Tuning a minibinder against a nucleotide modification associated domain

The starting design is a 64-residue minibinder that lays three helices and a long loop against a mostly helical target, a nucleotide modification associated domain-containing protein.

The target sequence: MEEMIKATEETSIAALASPAHDFTEIVKGMIETFVKKNHDYGNSFERSCNEEGLAAARIRLGDKWLRFKKLSKGEEALVKDESIRDTLLDMANYCVMTVMWMDNQKKCDNA

The starting binder: SEEDEALNAEYAAQLSPRDRAIFLRDLANGVAGIDPSQPPKKESPEAEAEVKQIKAELFGEPLQ

Co-folded model of the target and the binder:
């Protein structure tokens, strides 16, 4: 009984320190951001992609990439790490949303 | 913010006329999604509930 409890705690501690856990916690944050903003603003990105195709996604990613390039240079990077983090996570979410849009287009094409 | 507006202008200047028109239209329409230029609205109990349900289903987190 005590050995099983101790092993469970050690496993949980190891999982908390693992790269897979770190990745998962970031993904959980991305889910929260997506759901909350989608509730606030609706799926305006999907509408833009419906109208313009992949150009809409490319333009959004390019905007975030310019911001990242500006934020990540020199001493500004040391001070603006939270802004850099937000920019990268927005880019990651746009990547996922673009793939979601592409997959949905295939469903419509096959229907 | 003024910094966001300056970055928007700089980026727009780098785009082809067609891509610039798309960018400016989407910016003006308040394309919000996960765009950091849009402030989050008030917290939504419905959104919080959906986040909790998704986390429970995918990661085993408690619903309460």
């Amino acid at each position: 009984m005590e050995e099983m409890i101790k092993a469970t705690e050690e496993t949980s501690i190891a999982a908390l320190a693992s790269p897979a856990h770190d990745f998962t916690e970031i993904v959980k944050g991305m889910i929260e951001t997506f759901v909350k903003k989608n509730h606030d603003y609706g799926n305006s990105f999907e509408r833009s992609c419906n109208e313009e195709g992949l150009a809409a996604a490319r333009i959004r990613l390019g905007d975030k990439w310019l911001r990242f390039k500006k934020l990540s240079k020199g001493e500004e990077a040391l001070v603006k790490d939270e802004s850099i983090r937000d920019t990268l996570l927005d880019m990651a979410n746009y990547c996922v949303m673009t793939v979601m849009w592409m997959d949905n287009q295939k469903k419509c094409d096959n229907a | 913010s003024e910094e966001d507006e300056a970055l928007n202008a700089e980026y727009a200047a780098q785009l082809s006329p067609r891509d610039r028109a798309i960018f400016l239209r989407d910016l003006a329409n308040g394309v919000a999604g996960i765009d950091p230029s849009q402030p989050p609205k008030k917290e939504s109990p419905e959104a919080e509930a959906e986040v909790k349900q998704i986390k429970a289903e995918l990661f085993g987190e408690p619903l309460q």

The binder's first two helices gather around target I59, flanked by salt bridges to target R58, R67 and K70. The loop passes target K37, Y41 and Y94, and the third helix rests along the stretch from target T24 to H39. All structures and binding outcomes here are computed, not measured. Every swap is in the binder, and each mutant is built on and compared with the running best, initially the starting design.

How does predicted affinity change with D4Q+D19Q? It falls. In the first helix, Q4 trades a salt bridge with target R67 for a hydrogen bond, and binder N8 loses its own bond to that arginine. In the second, Q19 still touches target I59 but cannot form a salt bridge with R58. Lost charge pairing is a plausible cause, though this mutant cannot say which swap matters. Both are dropped.

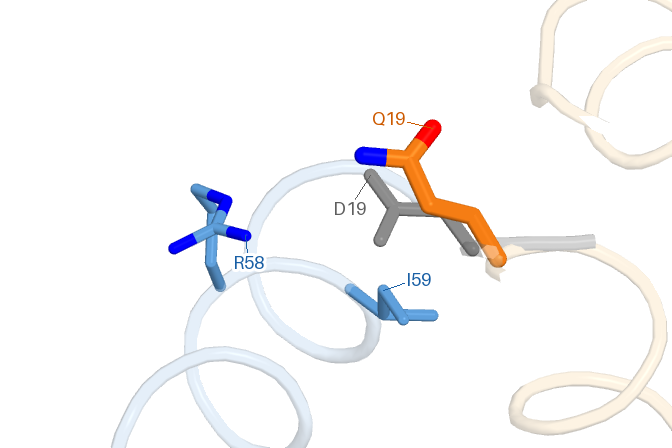
D19Q beside target R58 and I59, with the old side chain gray, the new one orange and target residues blue. Here and below, any dashes link polar atoms that lie close in one sampled model; the text counts only contacts that most of the models share.

Weaker or stronger in prediction: the binder with P36E? Neither. The loop proline lies against target K64 and D90. Glutamate adds a salt bridge to K64 but leaves D90, so gain and loss may cancel. Proline stays.

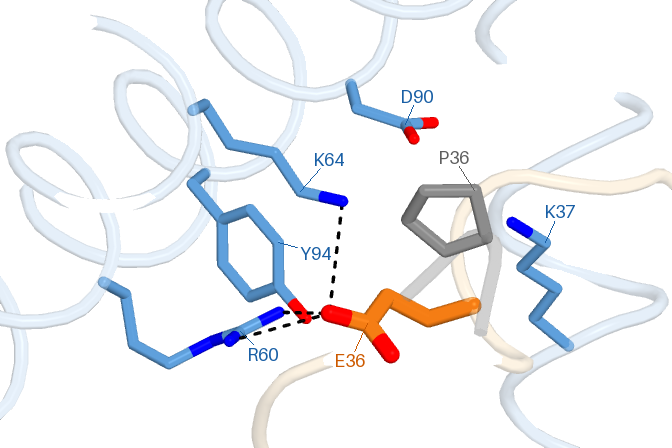
P36E among target K37, R60, K64, D90 and Y94.

True or false: D4K is predicted to outperform the running best? False, the two tie. Lysine gives up the salt bridge and only grazes the similarly charged target R67, while binder L7 picks up target L78. The swap is not kept, but it suggests that this bridge is dispensable and that D19Q may have been the costlier half of the earlier pair.

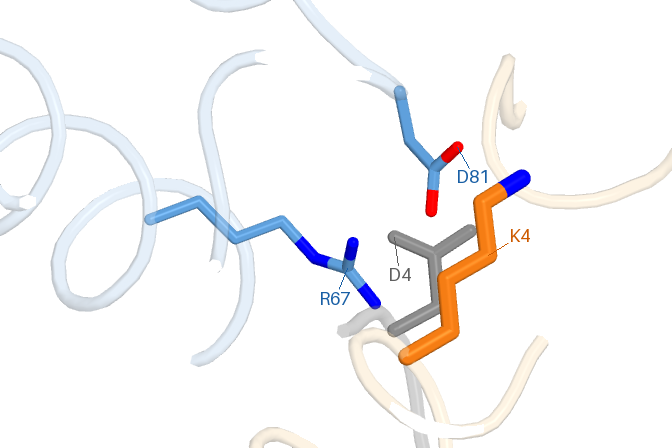
D4K near target R67 and D81.

Where does E61D land relative to the running best? On par, by prediction. Near the binder's C-terminus, the shorter aspartate makes the same salt bridge to target K28 as glutamate. Either acid seems to reach, and E61 remains.

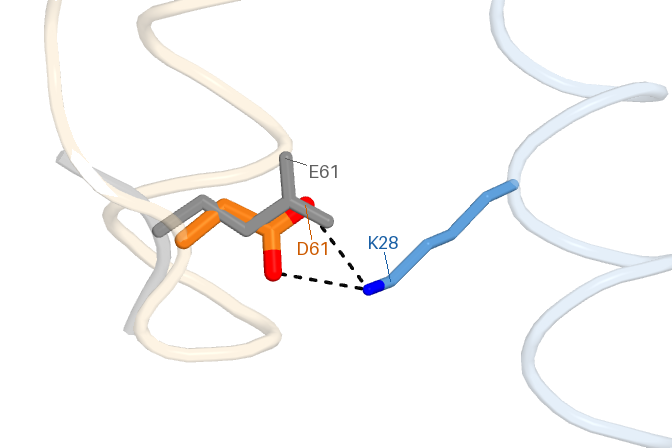
E61D with target K28.

What does P39A do to predicted affinity? Nothing meaningful. The loop proline only brushes target Y41, whereas alanine makes a backbone hydrogen bond to it. That bond brings no evident benefit, and the swap is set aside.

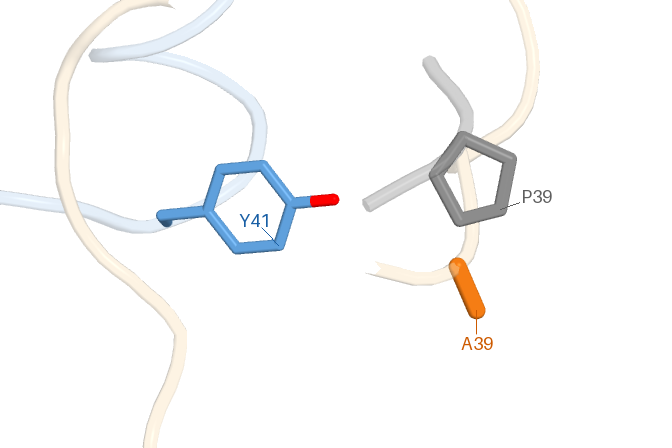
P39A with target Y41.

Is the E48F mutant a weaker or stronger partner? Neither, the model suggests. In the third helix, E48 forms a salt bridge with target K36 but also sits near the negative target E32. Phenylalanine makes no lasting contact, so it may shed an attraction and a repulsion together. Glutamate is retained.

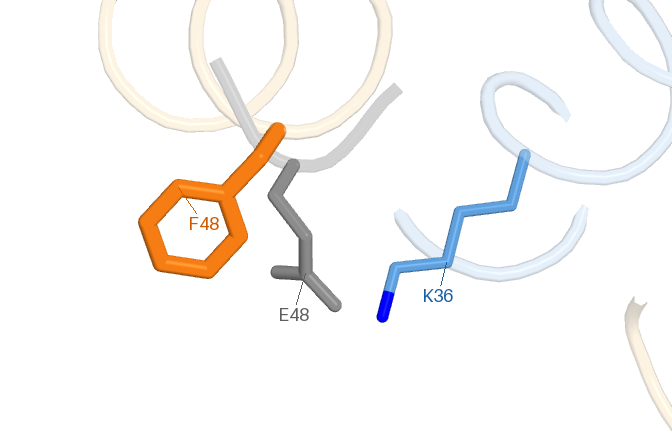
E48F with target K36.

What happens to predicted affinity with A47L? It holds steady. Alanine in the third helix nestles against target K36 and H39, while leucine keeps only H39. Binder D35, P36 and I54 also lose contacts with target K37, D90 and I31, respectively. The contacts do not explain why this costs nothing. Alanine stays.

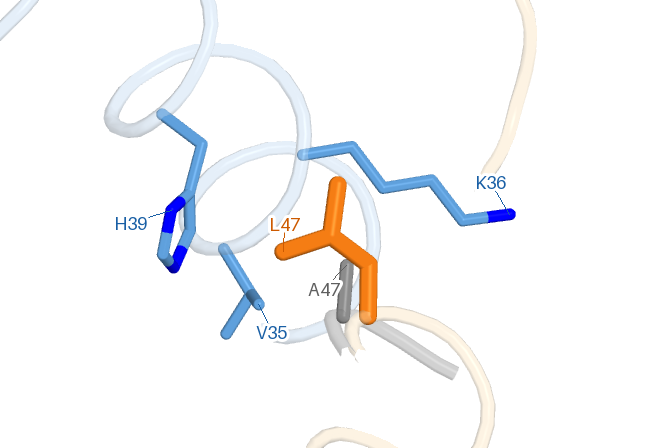
A47L near target V35, K36 and H39.

Does D26E make for a weaker or stronger binder? Neither, as modelled. This second-helix position keeps its hydrogen bond to target S48, and the longer acid adds a salt bridge to target R60. Binder R25, however, no longer lies against target E52, which may offset the gain. The running best is unchanged.

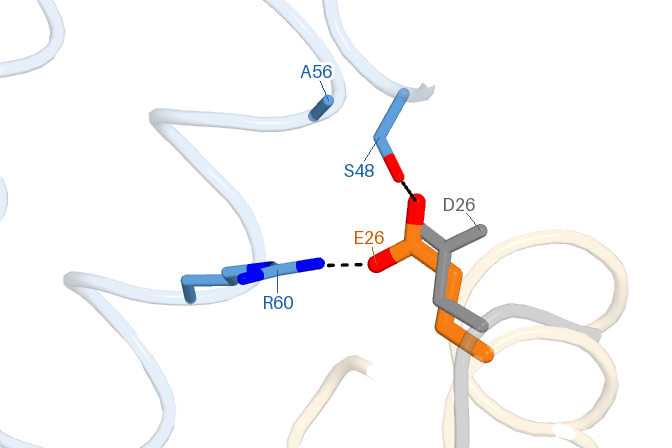
D26E near target S48, A56 and R60.

True or false: G30N would beat the running best? True, it is predicted to bind more strongly. Glycine in the loop has no side chain and no consistent contact with the target. Asparagine settles against target Y41, and using that aromatic surface probably accounts for the gain. G30N becomes the running best.

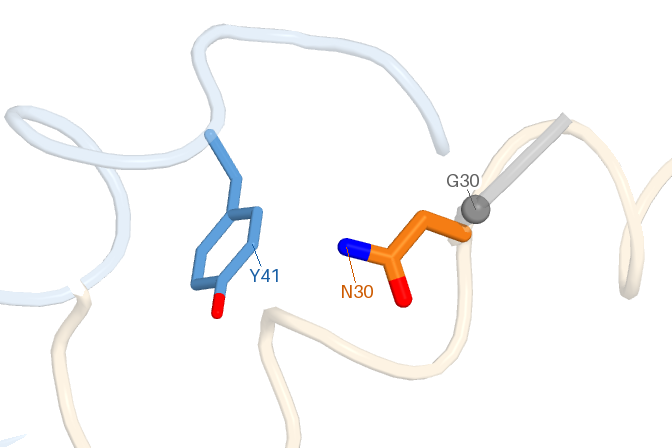
G30N with target Y41.

Where does D4N+I34F rank against the running best? Level with it in prediction. N4 replaces the salt bridge to target R67 with a hydrogen bond. In the loop, I34 now only skims target Y94, whereas phenylalanine meets target T33, K37, D90, N93, Y94 and M97 and makes a backbone hydrogen bond to K64. The contacts do not explain the tie, and the swaps could be masking each other. Neither is kept.

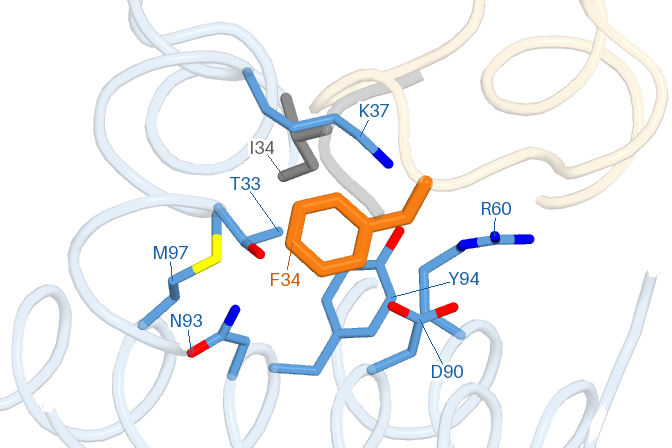
I34F among target T33, K37, D90, N93, Y94 and M97.

What does L63V do to the binder's computed affinity? Nothing of note. Neither side chain holds on to the target from this spot in the binder's tail, so there is presumably little to gain or lose. Leucine stays.

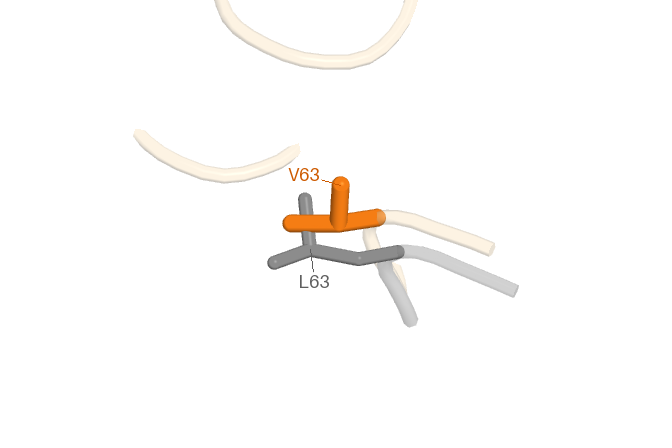
L63V, with no target residue close enough to be drawn.

Is the I54F mutant a weaker or stronger partner for the target? Weaker, the prediction says. Isoleucine in the third helix rests on target I31, while phenylalanine meets V35 instead, and binder E48 moves away from target E32. Since A47L lost the I31 contact without penalty, the likelier problem is a bulky ring that disturbs how the helix sits. The swap is dropped.

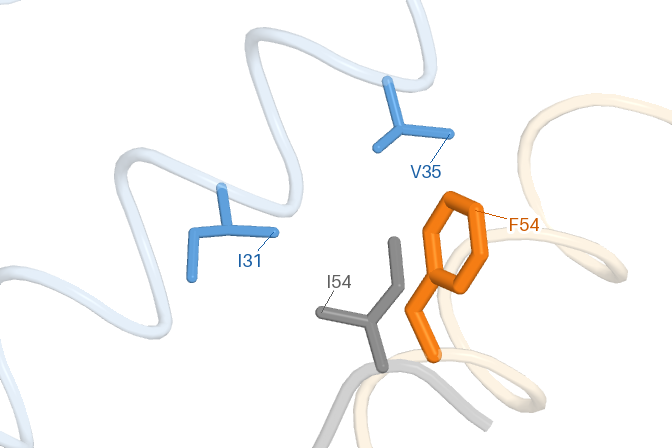
I54F with target I31 and V35.

How does predicted affinity respond to P36L+P40L? It rises. In the running best, both loop prolines make only glancing contact. L36 reaches target T33, D86 and L89 and hydrogen bonds to D90 through its backbone, while L40 lies along target K36, K37 and D40. Binder V31, I34 and P39 gain contacts too.

Leucine can cover nonpolar surface, including the carbon stems of lysines, and removing prolines may let the loop settle closer. The credit belongs to the pair, which joins G30N in the running best.

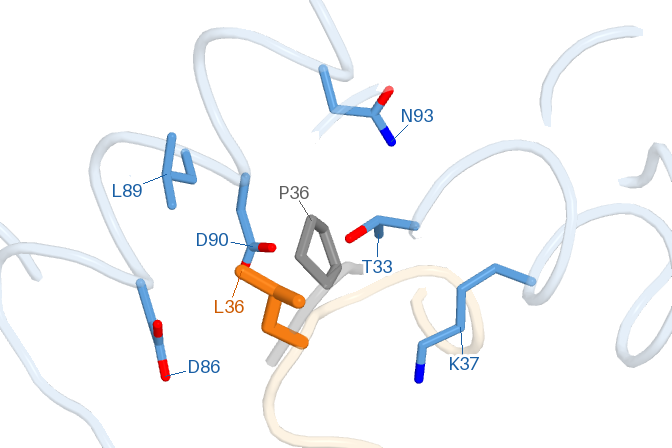
P36L among target T33, K37, D86, L89, D90 and N93.

Weaker or stronger: the binder with I34W? Stronger, in the model. Isoleucine here touches target K37, Y94 and M97. Tryptophan keeps those, extends to target F34, N38 and Y41, and hydrogen bonds to target S44. Binder D35 also closes in on target K64, though it nears the like-charged D63.

Tryptophan's broad ring and polar NH appear to suit this partly aromatic, partly polar pocket. Phenylalanine, tried in a different background, did not make those added contacts. I34W is carried forward.

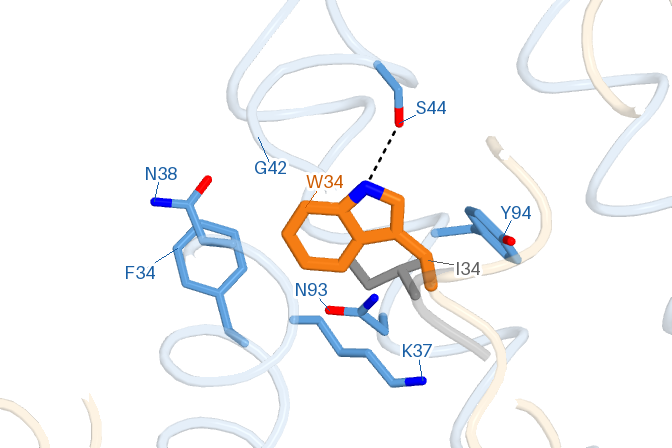
I34W among target F34, K37, N38, S44 and Y94.

True or false: D26E+F59T would improve on the running best? False, it is predicted to underperform. E26 pairs with target R60 but this time loses S48, and binder R25 again slips off target E52. In the third helix, F59 covers target T24, K28 and I31, while the small threonine hardly reaches K28, and binder E61 loses its salt bridge there. D26E alone was neutral in an earlier background, so suspicion falls on losing the ring. Both swaps are discarded.

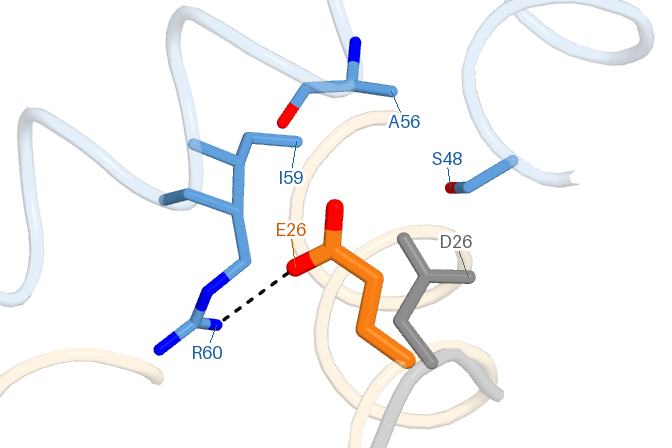
D26E near target S48, A56, I59 and R60.

Where does W34L land relative to the running best? Below it in predicted binding. Leucine retains target K37 and M97 but gives up target F34, N38, Y41 and Y94, along with the hydrogen bond to S44. Binder D35 also sits less snugly against target K64. A medium-sized greasy side chain seems to leave this pocket underfilled, so tryptophan stays.

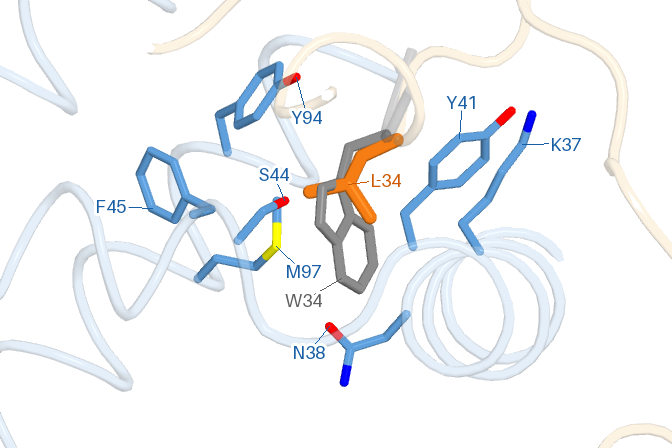
W34L among target K37, N38, Y41, S44, Y94 and M97.

What does L7F do to modelled affinity? It makes no real difference. Both side chains lie against target R67 and K70 from the first helix, and the ring exchanges target V79 for L71. Binder E10 gains contact with target K70 as binder D35 loosens from target K64. This looks like an even trade, and leucine remains.

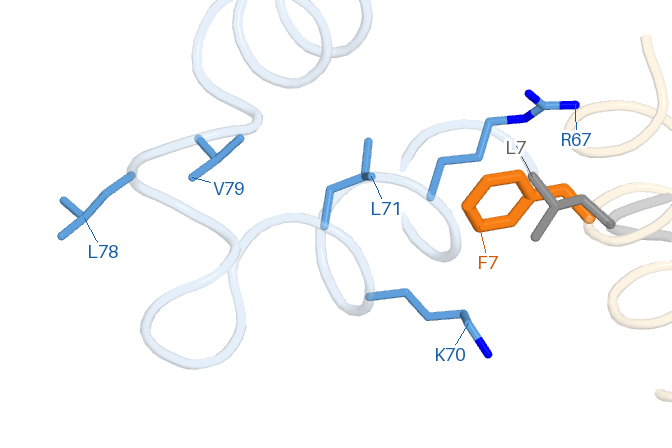
L7F among target R67, K70, L71, L78 and V79.

Is the R25K mutant a weaker or stronger partner? Apparently neither, going by the prediction. Lysine in the second helix preserves the salt bridges to target E51 and E52, although it fits less closely against E52, and binder L7 and D35 lose some packing. Either positive side chain seems to serve. Arginine stays.

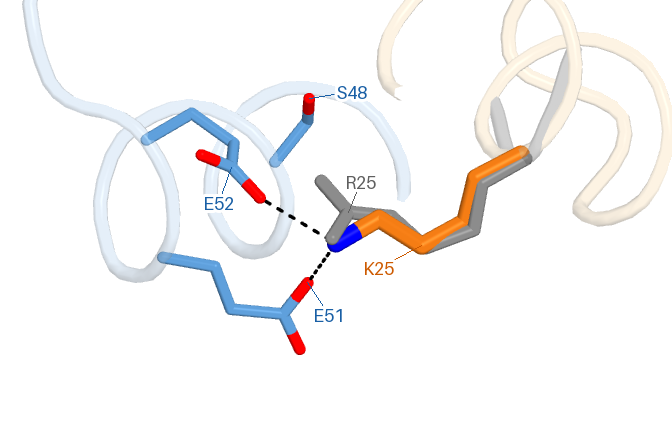
R25K near target S48, E51 and E52.

The best design overall carries G30N+I34W+P36L+P40L, all in the long loop. It is predicted to bind far better than the starting design, with a confidently modelled interface.

Its sequence: SEEDEALNAEYAAQLSPRDRAIFLRDLANNVAGWDLSQPLKKESPEAEAEVKQIKAELFGEPLQ

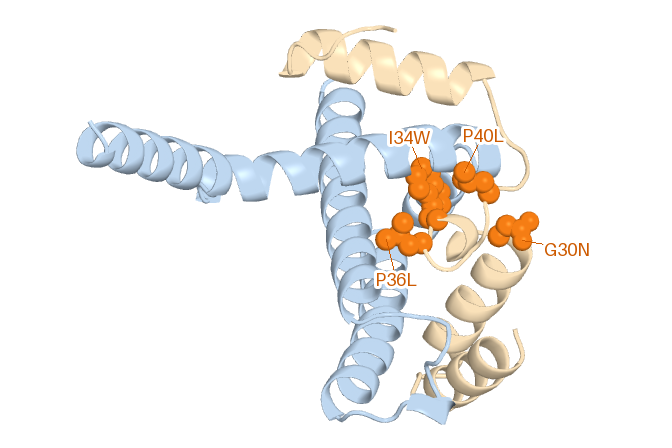
The whole final complex, with the target pale blue, the binder pale orange and the side chains that differ from the start as orange spheres.

For this target, the predictions favor a loop that fills the surface around target K37, Y41 and Y94. That means tryptophan at binder position 34, offering both bulk and a hydrogen bond to target S44, with asparagine at 30 against target Y41. Leucines at 36 and 40 help when introduced together.

On the helices, the predictions favor keeping binder I54 and probably F59 over target I31, and probably the acidic D19 opposite target R58. Binder Y11, I22 and F23 surround target I59 in both the starting and final models, but were never varied. Either positive side chain tried works at binder position 25, and either acid at 61, while 4, 7, 48 and 63 tolerate the single swaps tried.

The changes to avoid are shrinking binder W34 to leucine, putting a bulky ring at 54, neutralizing D4 and D19 together, and the pair that replaces F59 with threonine. Extra salt bridges from binder positions 26 and 36 bring no predicted gain, so closer packing in the loop looks more promising than added charge pairs.